Mutating a helical minibinder against a YqaI-like protein from Bacillaceae

The binder covered a patch of this YqaI-like protein where leucines, phenylalanines and threonines from helix, strand and loop came together, with glutamates around the edge. Every structure and binding effect described here came from calculation rather than experiment.

Target: MALEHPVIESIERTGFPVDLSEADHYGLDALGNEVFVGDDIYVFEEEFFLKETLLQETKETLQILGAEEMKA

Starting binder, 90 residues: MSEESSGLSAQLVQVLSHLFDKLEERKKKSDDDNEDLDEKVAEFKDLLSEAANLVKQPDASDKNSGKSRILYKKLIDLFKDIIDLFKSSS

Backbone model:
Amino acid sequence: MALEHPVIESIERTGFPVDLSEADHYGLDALGNEVFVGDDIYVFEEEFFLKETLLQETKETLQILGAEEMKA
Amino acid sequence: MSEESSGLSAQLVQVLSHLFDKLEERKKKSDDDNEDLDEKVAEFKDLLSEAANLVKQPDASDKNSGKSRILYKKLIDLFKDIIDLFKSSS
């Protein structure tokens, strides 16, 4: 019987393995930036872009092209 | 300063170039002997090259204001046309 959570304040002894930060990795975006689960991305034509790395004009252009903003 | 007065930026050119490369890969995988699409693809490549050169030249003078806007509009309009051709053919 193990805690399902990463631990609130105790050091677990028996539980299933806790995911590493790399386990939350979503992938590399179209420009080569690392994206993690939960990051804001733009998606267009099966490509994705990490929103925080985009200049305002780039975001606006992607929106004009019909890109969708979502969570990774 | 070099990117503030135009609709183009180096990042935008990079993004469009990447998306375009992926569209070309998709075209090669599909039944893609479409001369109309090939013409538009070739024109877009030329416009991208021109845009890439324009964004690499920082300039305090007025030489890029009208040209940059025209090139941006041409790129966006042509890219939309290409996307529509892909969607209608698939």

Binder helix 1 ran across the target's L31, F44, F49 and T58, reaching the acidic E45 and E47. Helix 3 lay against target F44, T61, I64 and L65. Each mutant was compared with the parent, meaning the best design up to that point. Mutated positions are always the binder's.

1. L12N, Q14G and V15A changed helix 1, where L12 had touched target T58 and T61, Q14 had touched L31, and V15 had sat against L31, F49 and T58. Predicted binding strength was far lower than for the parent. No reliable pose emerged. Lost nonpolar surface and a helix-weakening glycine could both have contributed, but the mutations were not separated.

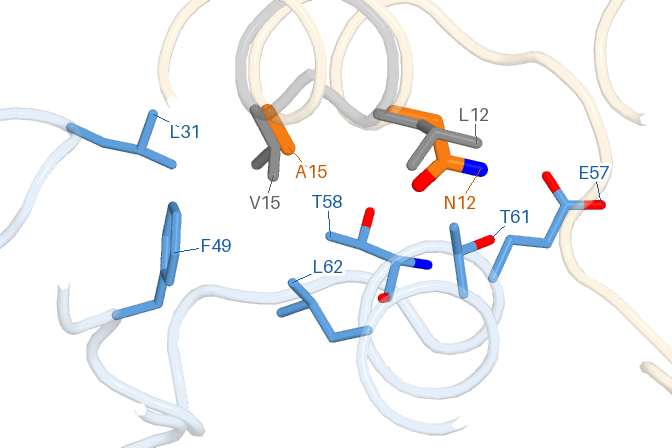
V15A and L12N laid onto the parent's pose near target L31, F49, T58 and T61, with old side chains gray, new ones orange and target residues blue. Dashes in these pictures mark polar contacts in a single prediction; the text counts only contacts that most of the models share.

2. K29R replaced a helix 1 lysine that had no stable contact with the target. The mutant was predicted to bind about as strongly as the parent. The arginine found no lasting partner either, so the swap probably lay outside the interface.

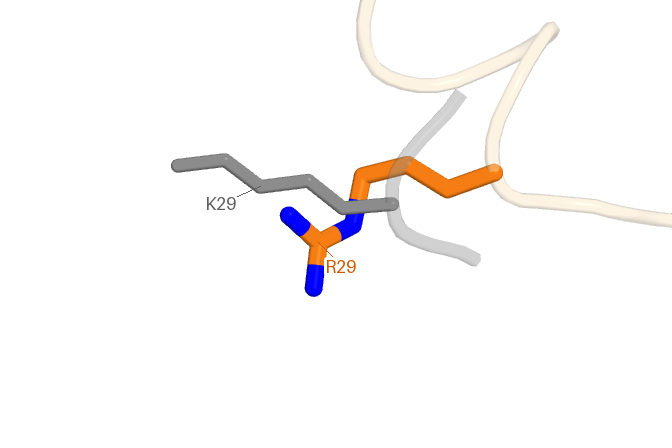
K29R, with no target residue near enough to draw.

3. K22A shortened a helix 1 lysine that had leaned on target E47. Once it was introduced, the modelled interaction strengthened, and this mutant became the parent. A22 touched target E45. Binder H18 and L19 left E47, costing H18 a hydrogen bond, while H18 gained F49 and both V15 and L19 reached L62. The lysine had formed no salt bridge, and removing its bulk may have let the helix settle onto the hydrophobic patch.

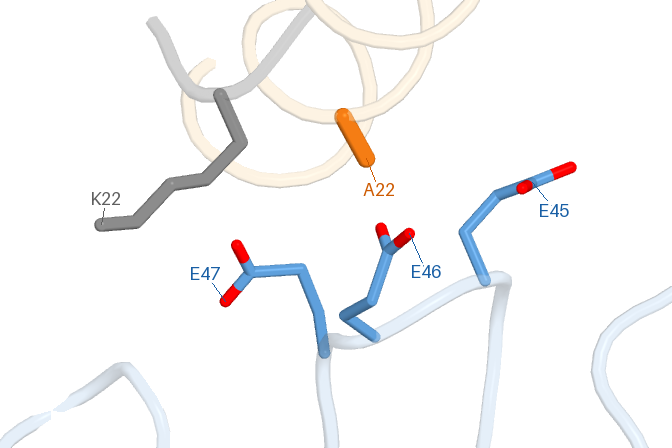
K22A beside target E45, E46 and E47.

4. L19M, R26K and F79M came together. L19 had touched target F44, F49 and L62, R26 had formed a salt bridge with E45, and F79 in helix 3 had touched F44 and L65. The predicted complex was no different in strength, so the parent stayed. M19 kept the leucine's partners and added L65, K26 kept the bridge, and M79 held only L65. Each preserved its position's general chemistry, though gains and losses may have cancelled.

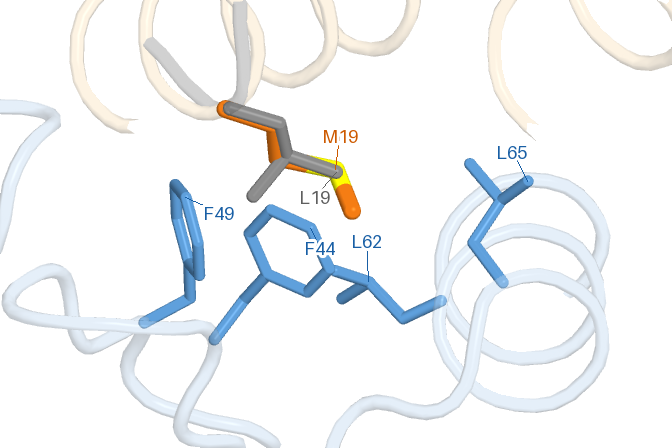
L19M among target F44, F49, L62 and L65.

5. M1S and E4A altered N-terminal loop residues with no steady target contact, and K80Q altered a helix 3 lysine that grazed target I64 and L65. Computed binding strength was higher than for the parent, and all three were carried forward. S1 stayed free, A4 brushed Q56 and E57, and Q80 grazed the same residues as before. These faint contacts did not explain the gain. Removing a negative charge near E57 might have helped, but no mutation was tested alone.

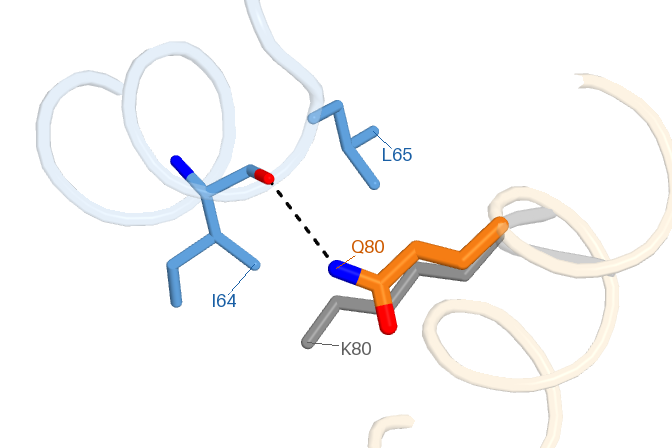
K80Q next to target I64 and L65.

6. E3N removed a charge from the N-terminal loop, at a position with no regular target partner. The mutant seemed, by prediction, to bind about as strongly as the parent and was not kept. N3 was equally unengaged, suggesting that this charge mattered little.

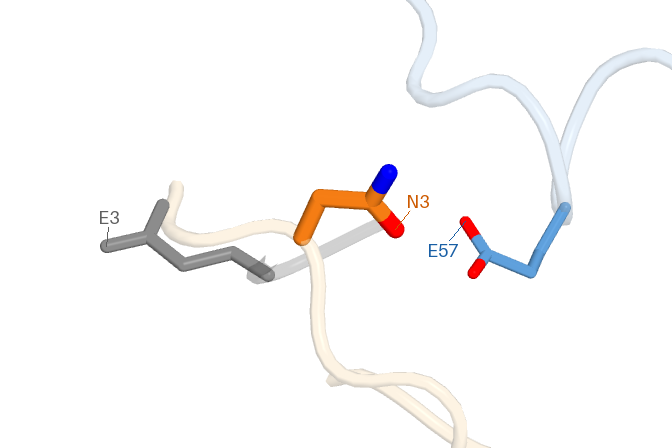
E3N and target E57.

7. S9L, Q11I and H18I were combined. Loop residue S9 had brushed target L55 and T58. Q11 had nestled among L31, L54, L55 and T58, hydrogen bonding to T58 and the backbone of T53 and L55. H18 had touched A30 and F49 and hydrogen bonded to the A30 backbone. With these mutations, the predicted interaction weakened sharply. L9 made no stable contact, I11 retained only L55, and I18 touched A30, E47 and F49. Isoleucine side chains cannot hydrogen bond, which probably left the target's backbone groups without partners.

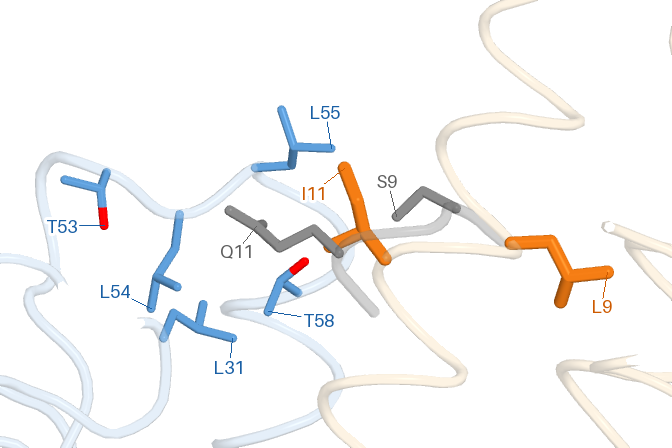
Q11I and S9L near target L31, T53, L54, L55 and T58.

8. L19R put a charged side chain where leucine had sat against target F44, F49 and L62. The modelled complex was much weaker. R19 formed salt bridges with E45 and E47 and still touched F44, but left F49 and L62, and binder H18, A22 and L23 lost contacts too. Exposed salt bridges apparently could not repay the loss of hydrophobic packing.

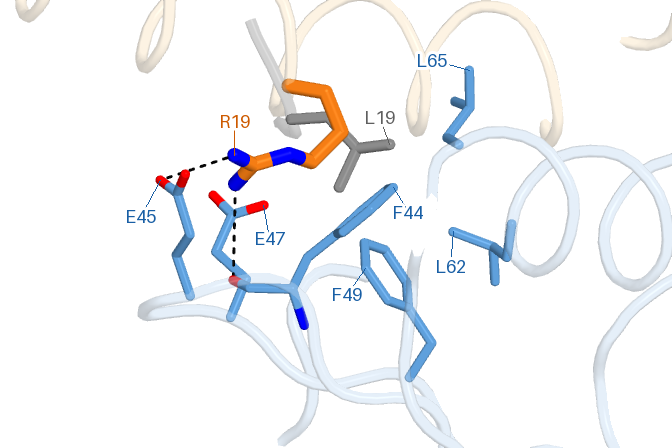
L19R with target F44, E45, E47, F49, L62 and L65.

9. G7S changed a loop glycine whose backbone hydrogen bonded to target E57. Predicted binding strength was level with the parent, which was retained. S7 merely skimmed E57, so that hydrogen bond was probably worth little.

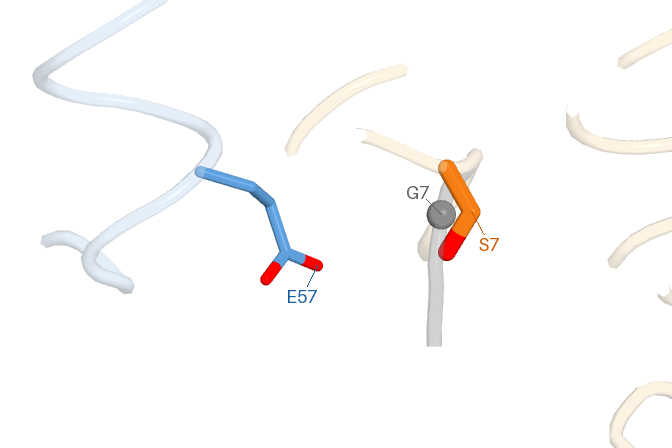
G7S beside target E57.

10. S6A, G7A and L23Q affected the loop and helix 1. S6 had grazed target E57, G7 had hydrogen bonded to it, and L23 had rested on F44. The mutant was predicted to bind less strongly than the parent. A6 and A7 only brushed E60 and E57, respectively. Q23 traded F44 for a hydrogen bond to E45, while binder L19 lost L62 and H18 lost F49. Since position 7 had tolerated serine, the polar residue at 23 was the likelier cause, though it was not isolated.

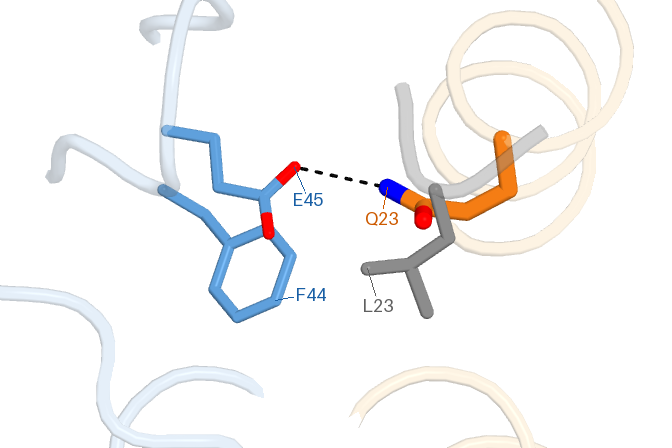
L23Q near target F44 and E45.

11. V15H, A22H and R69G were made together. V15 had been surrounded by target L31, F49, T58 and L62, A22 had touched E45, and R69 in helix 3 had no steady contact. Once they were introduced, the computed interaction weakened greatly. The mutant had no dependable pose. A bulky, polar histidine probably fitted poorly in the valine's pocket, but crowding at 22 or a glycine in helix 3 could have shared the blame.

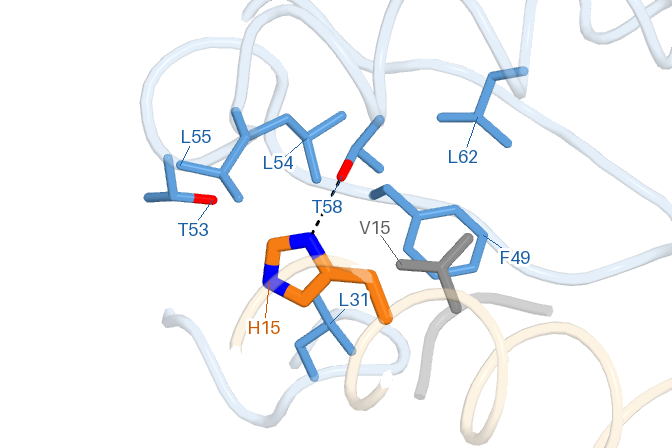
V15H among target L31, F49, T58 and L62.

12. G7V, L12V and L19F introduced different nonpolar shapes. G7 had hydrogen bonded to target E57, L12 had touched T58 and T61, and L19 had touched F44, F49 and L62. The predicted complex was weaker. V7 only grazed E57, and V12 exchanged T61 for E57. F19 kept the leucine's partners and added E47, but binder V15 lost L62 and H18 lost F49. The larger ring may have propped the helix away from the patch, although the shorter residue at 12 could also have cost packing.

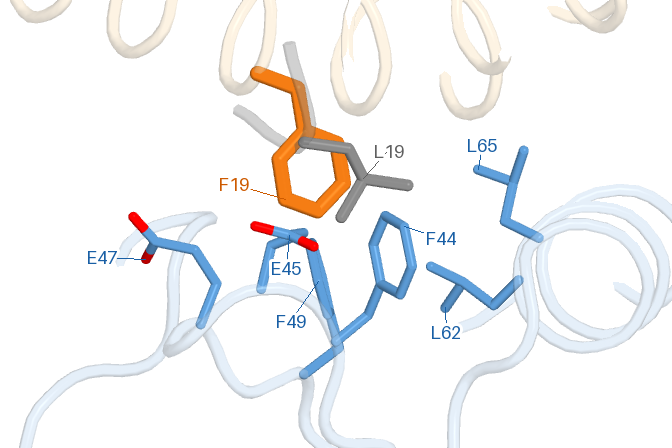
L19F with target F44, E47, F49 and L62.

13. A4Q lengthened a loop alanine that had lightly touched target Q56 and E57. Modelled binding strength matched the parent's, and the mutation was dropped. Q4 had no persistent contact, suggesting that the alanine's light touch was dispensable.

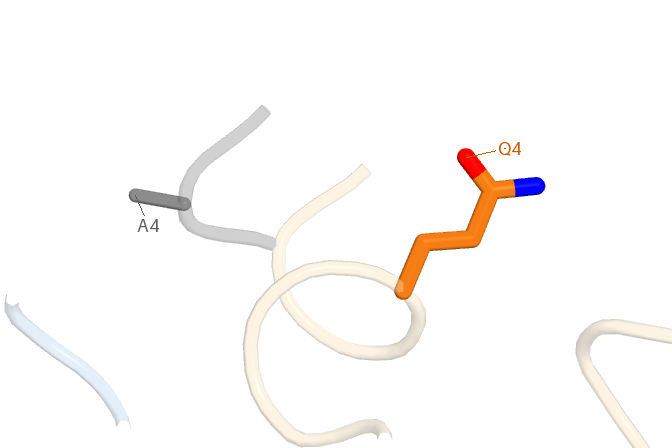
A4Q, with the parent laid onto the mutant's pose and no target residue close enough to show.

14. Y72Q replaced a helix 3 tyrosine that both lay against target T61 and hydrogen bonded to it. The mutant was expected to bind less strongly than the parent. Q72 hardly reached T61, and binder I76 shifted from L65 to T61. Glutamine can hydrogen bond too, but apparently lacked the ring's reach and broad surface.

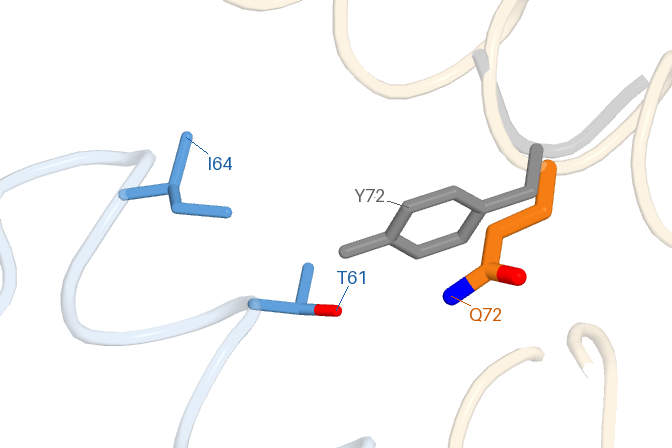
Y72Q near target T61 and I64.

15. R26K, this time alone, changed the arginine that formed a salt bridge with target E45. The predicted interaction persisted unaltered, and the parent stayed. K26 made the same bridge, so either positive side chain seemed to serve.

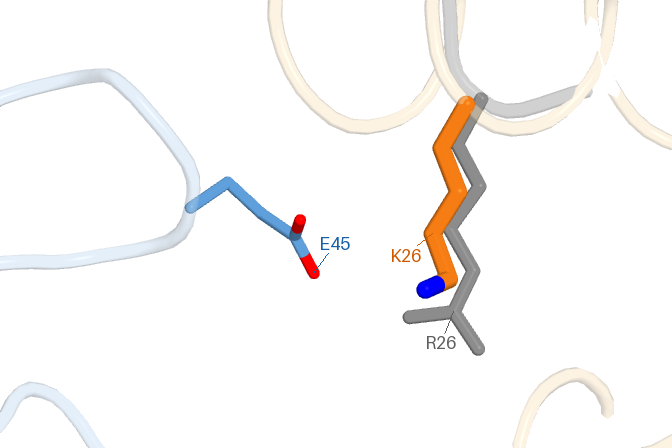
R26K and target E45.

16. Q11N removed one methylene from the glutamine that sat among target L31, L54, L55 and T58 and hydrogen bonded to T58 and the T53 and L55 backbone. The computed complex was far weaker. N11 still touched L55 and hydrogen bonded to T58, but lost the backbone bonds and the contacts with L31 and L54. The same amide on a shorter stalk evidently could not reach far enough. This also supported Q11I as a source of the loss in mutant 7.

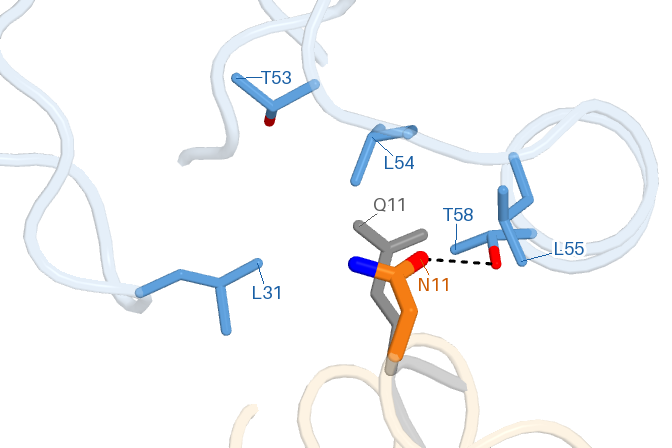
Q11N among target L31, T53, L54, L55 and T58.

17. S5F, L12D and H18Y changed a loop serine that skimmed target E57, the leucine on T58 and T61, and the histidine that touched F49 and A30 and bonded to the A30 backbone. Predicted binding strength was far below the parent's. The binder adopted a different pose, with F5 on L55 and E57, D12 on L55, and Y18 on F44 and F49. An aspartate in a packed position near acidic E57 was a plausible culprit, but so was the larger ring at 18.

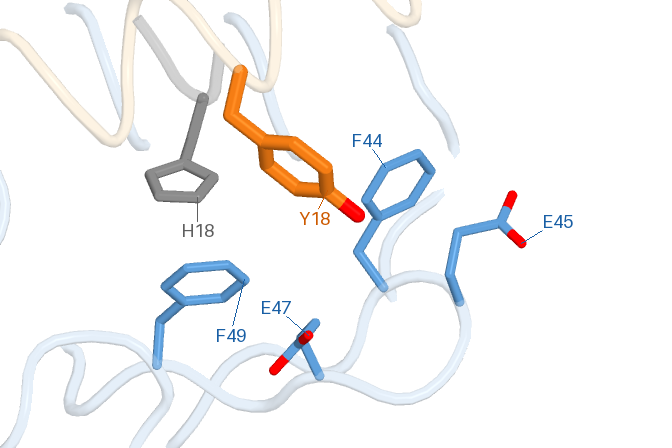
H18Y near target F44, E45, E47 and F49, with the parent laid onto the mutant's pose.

18. I76V trimmed a helix 3 isoleucine that had rested on target L65. The mutant was predicted to bind about as strongly as the parent and was not kept. V76 only brushed T61, I64 and L65, so close packing here seemed to add little.

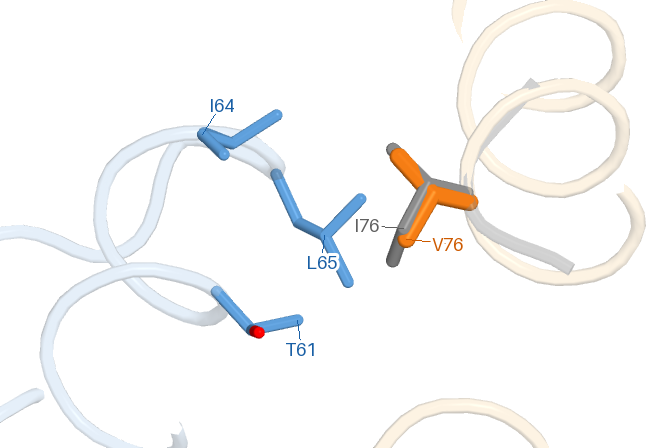
I76V beside target T61, I64 and L65.

The best design overall was mutant 5, which carried M1S, E4A, K22A and K80Q. It was predicted to bind better than the starting design, with a confidently modelled interface.

Final binder: SSEASSGLSAQLVQVLSHLFDALEERKKKSDDDNEDLDEKVAEFKDLLSEAANLVKQPDASDKNSGKSRILYKKLIDLFQDIIDLFKSSS

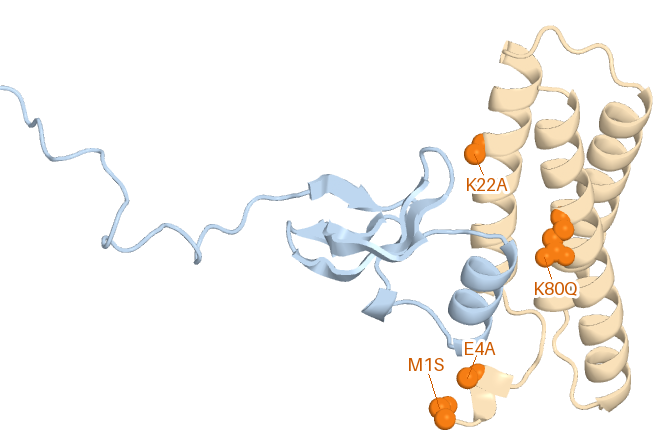
The whole final complex, with the target pale blue, the binder pale orange and side chains that differ from the start as orange spheres.

The predictions favored an interface carried by helix 1. Single mutations gave the clearest guidance: a glutamine at binder position 11 to reach the target's T53 and L55 backbone, a hydrophobic residue at 19 for F44, F49 and L62, and a small alanine at 22. Helix 3 contributed through a tyrosine at 72 against target T61. Opposite target E45, arginine and lysine served equally at 26.

Combined mutants suggested, less firmly, keeping L12 on target T58 and T61, V15 in the pocket between L31, F49 and L62, H18 at the A30 backbone, and L23 on F44. They also suggested leucine or methionine at 19 over phenylalanine. Binder positions 3, 4, 7, 29 and 76 tolerated the single changes tried. The things to avoid, according to the predictions, were shortening Q11, giving up the ring at 72, and putting charged or polar side chains into the hydrophobic center, even when they gained bonds to the surrounding glutamates.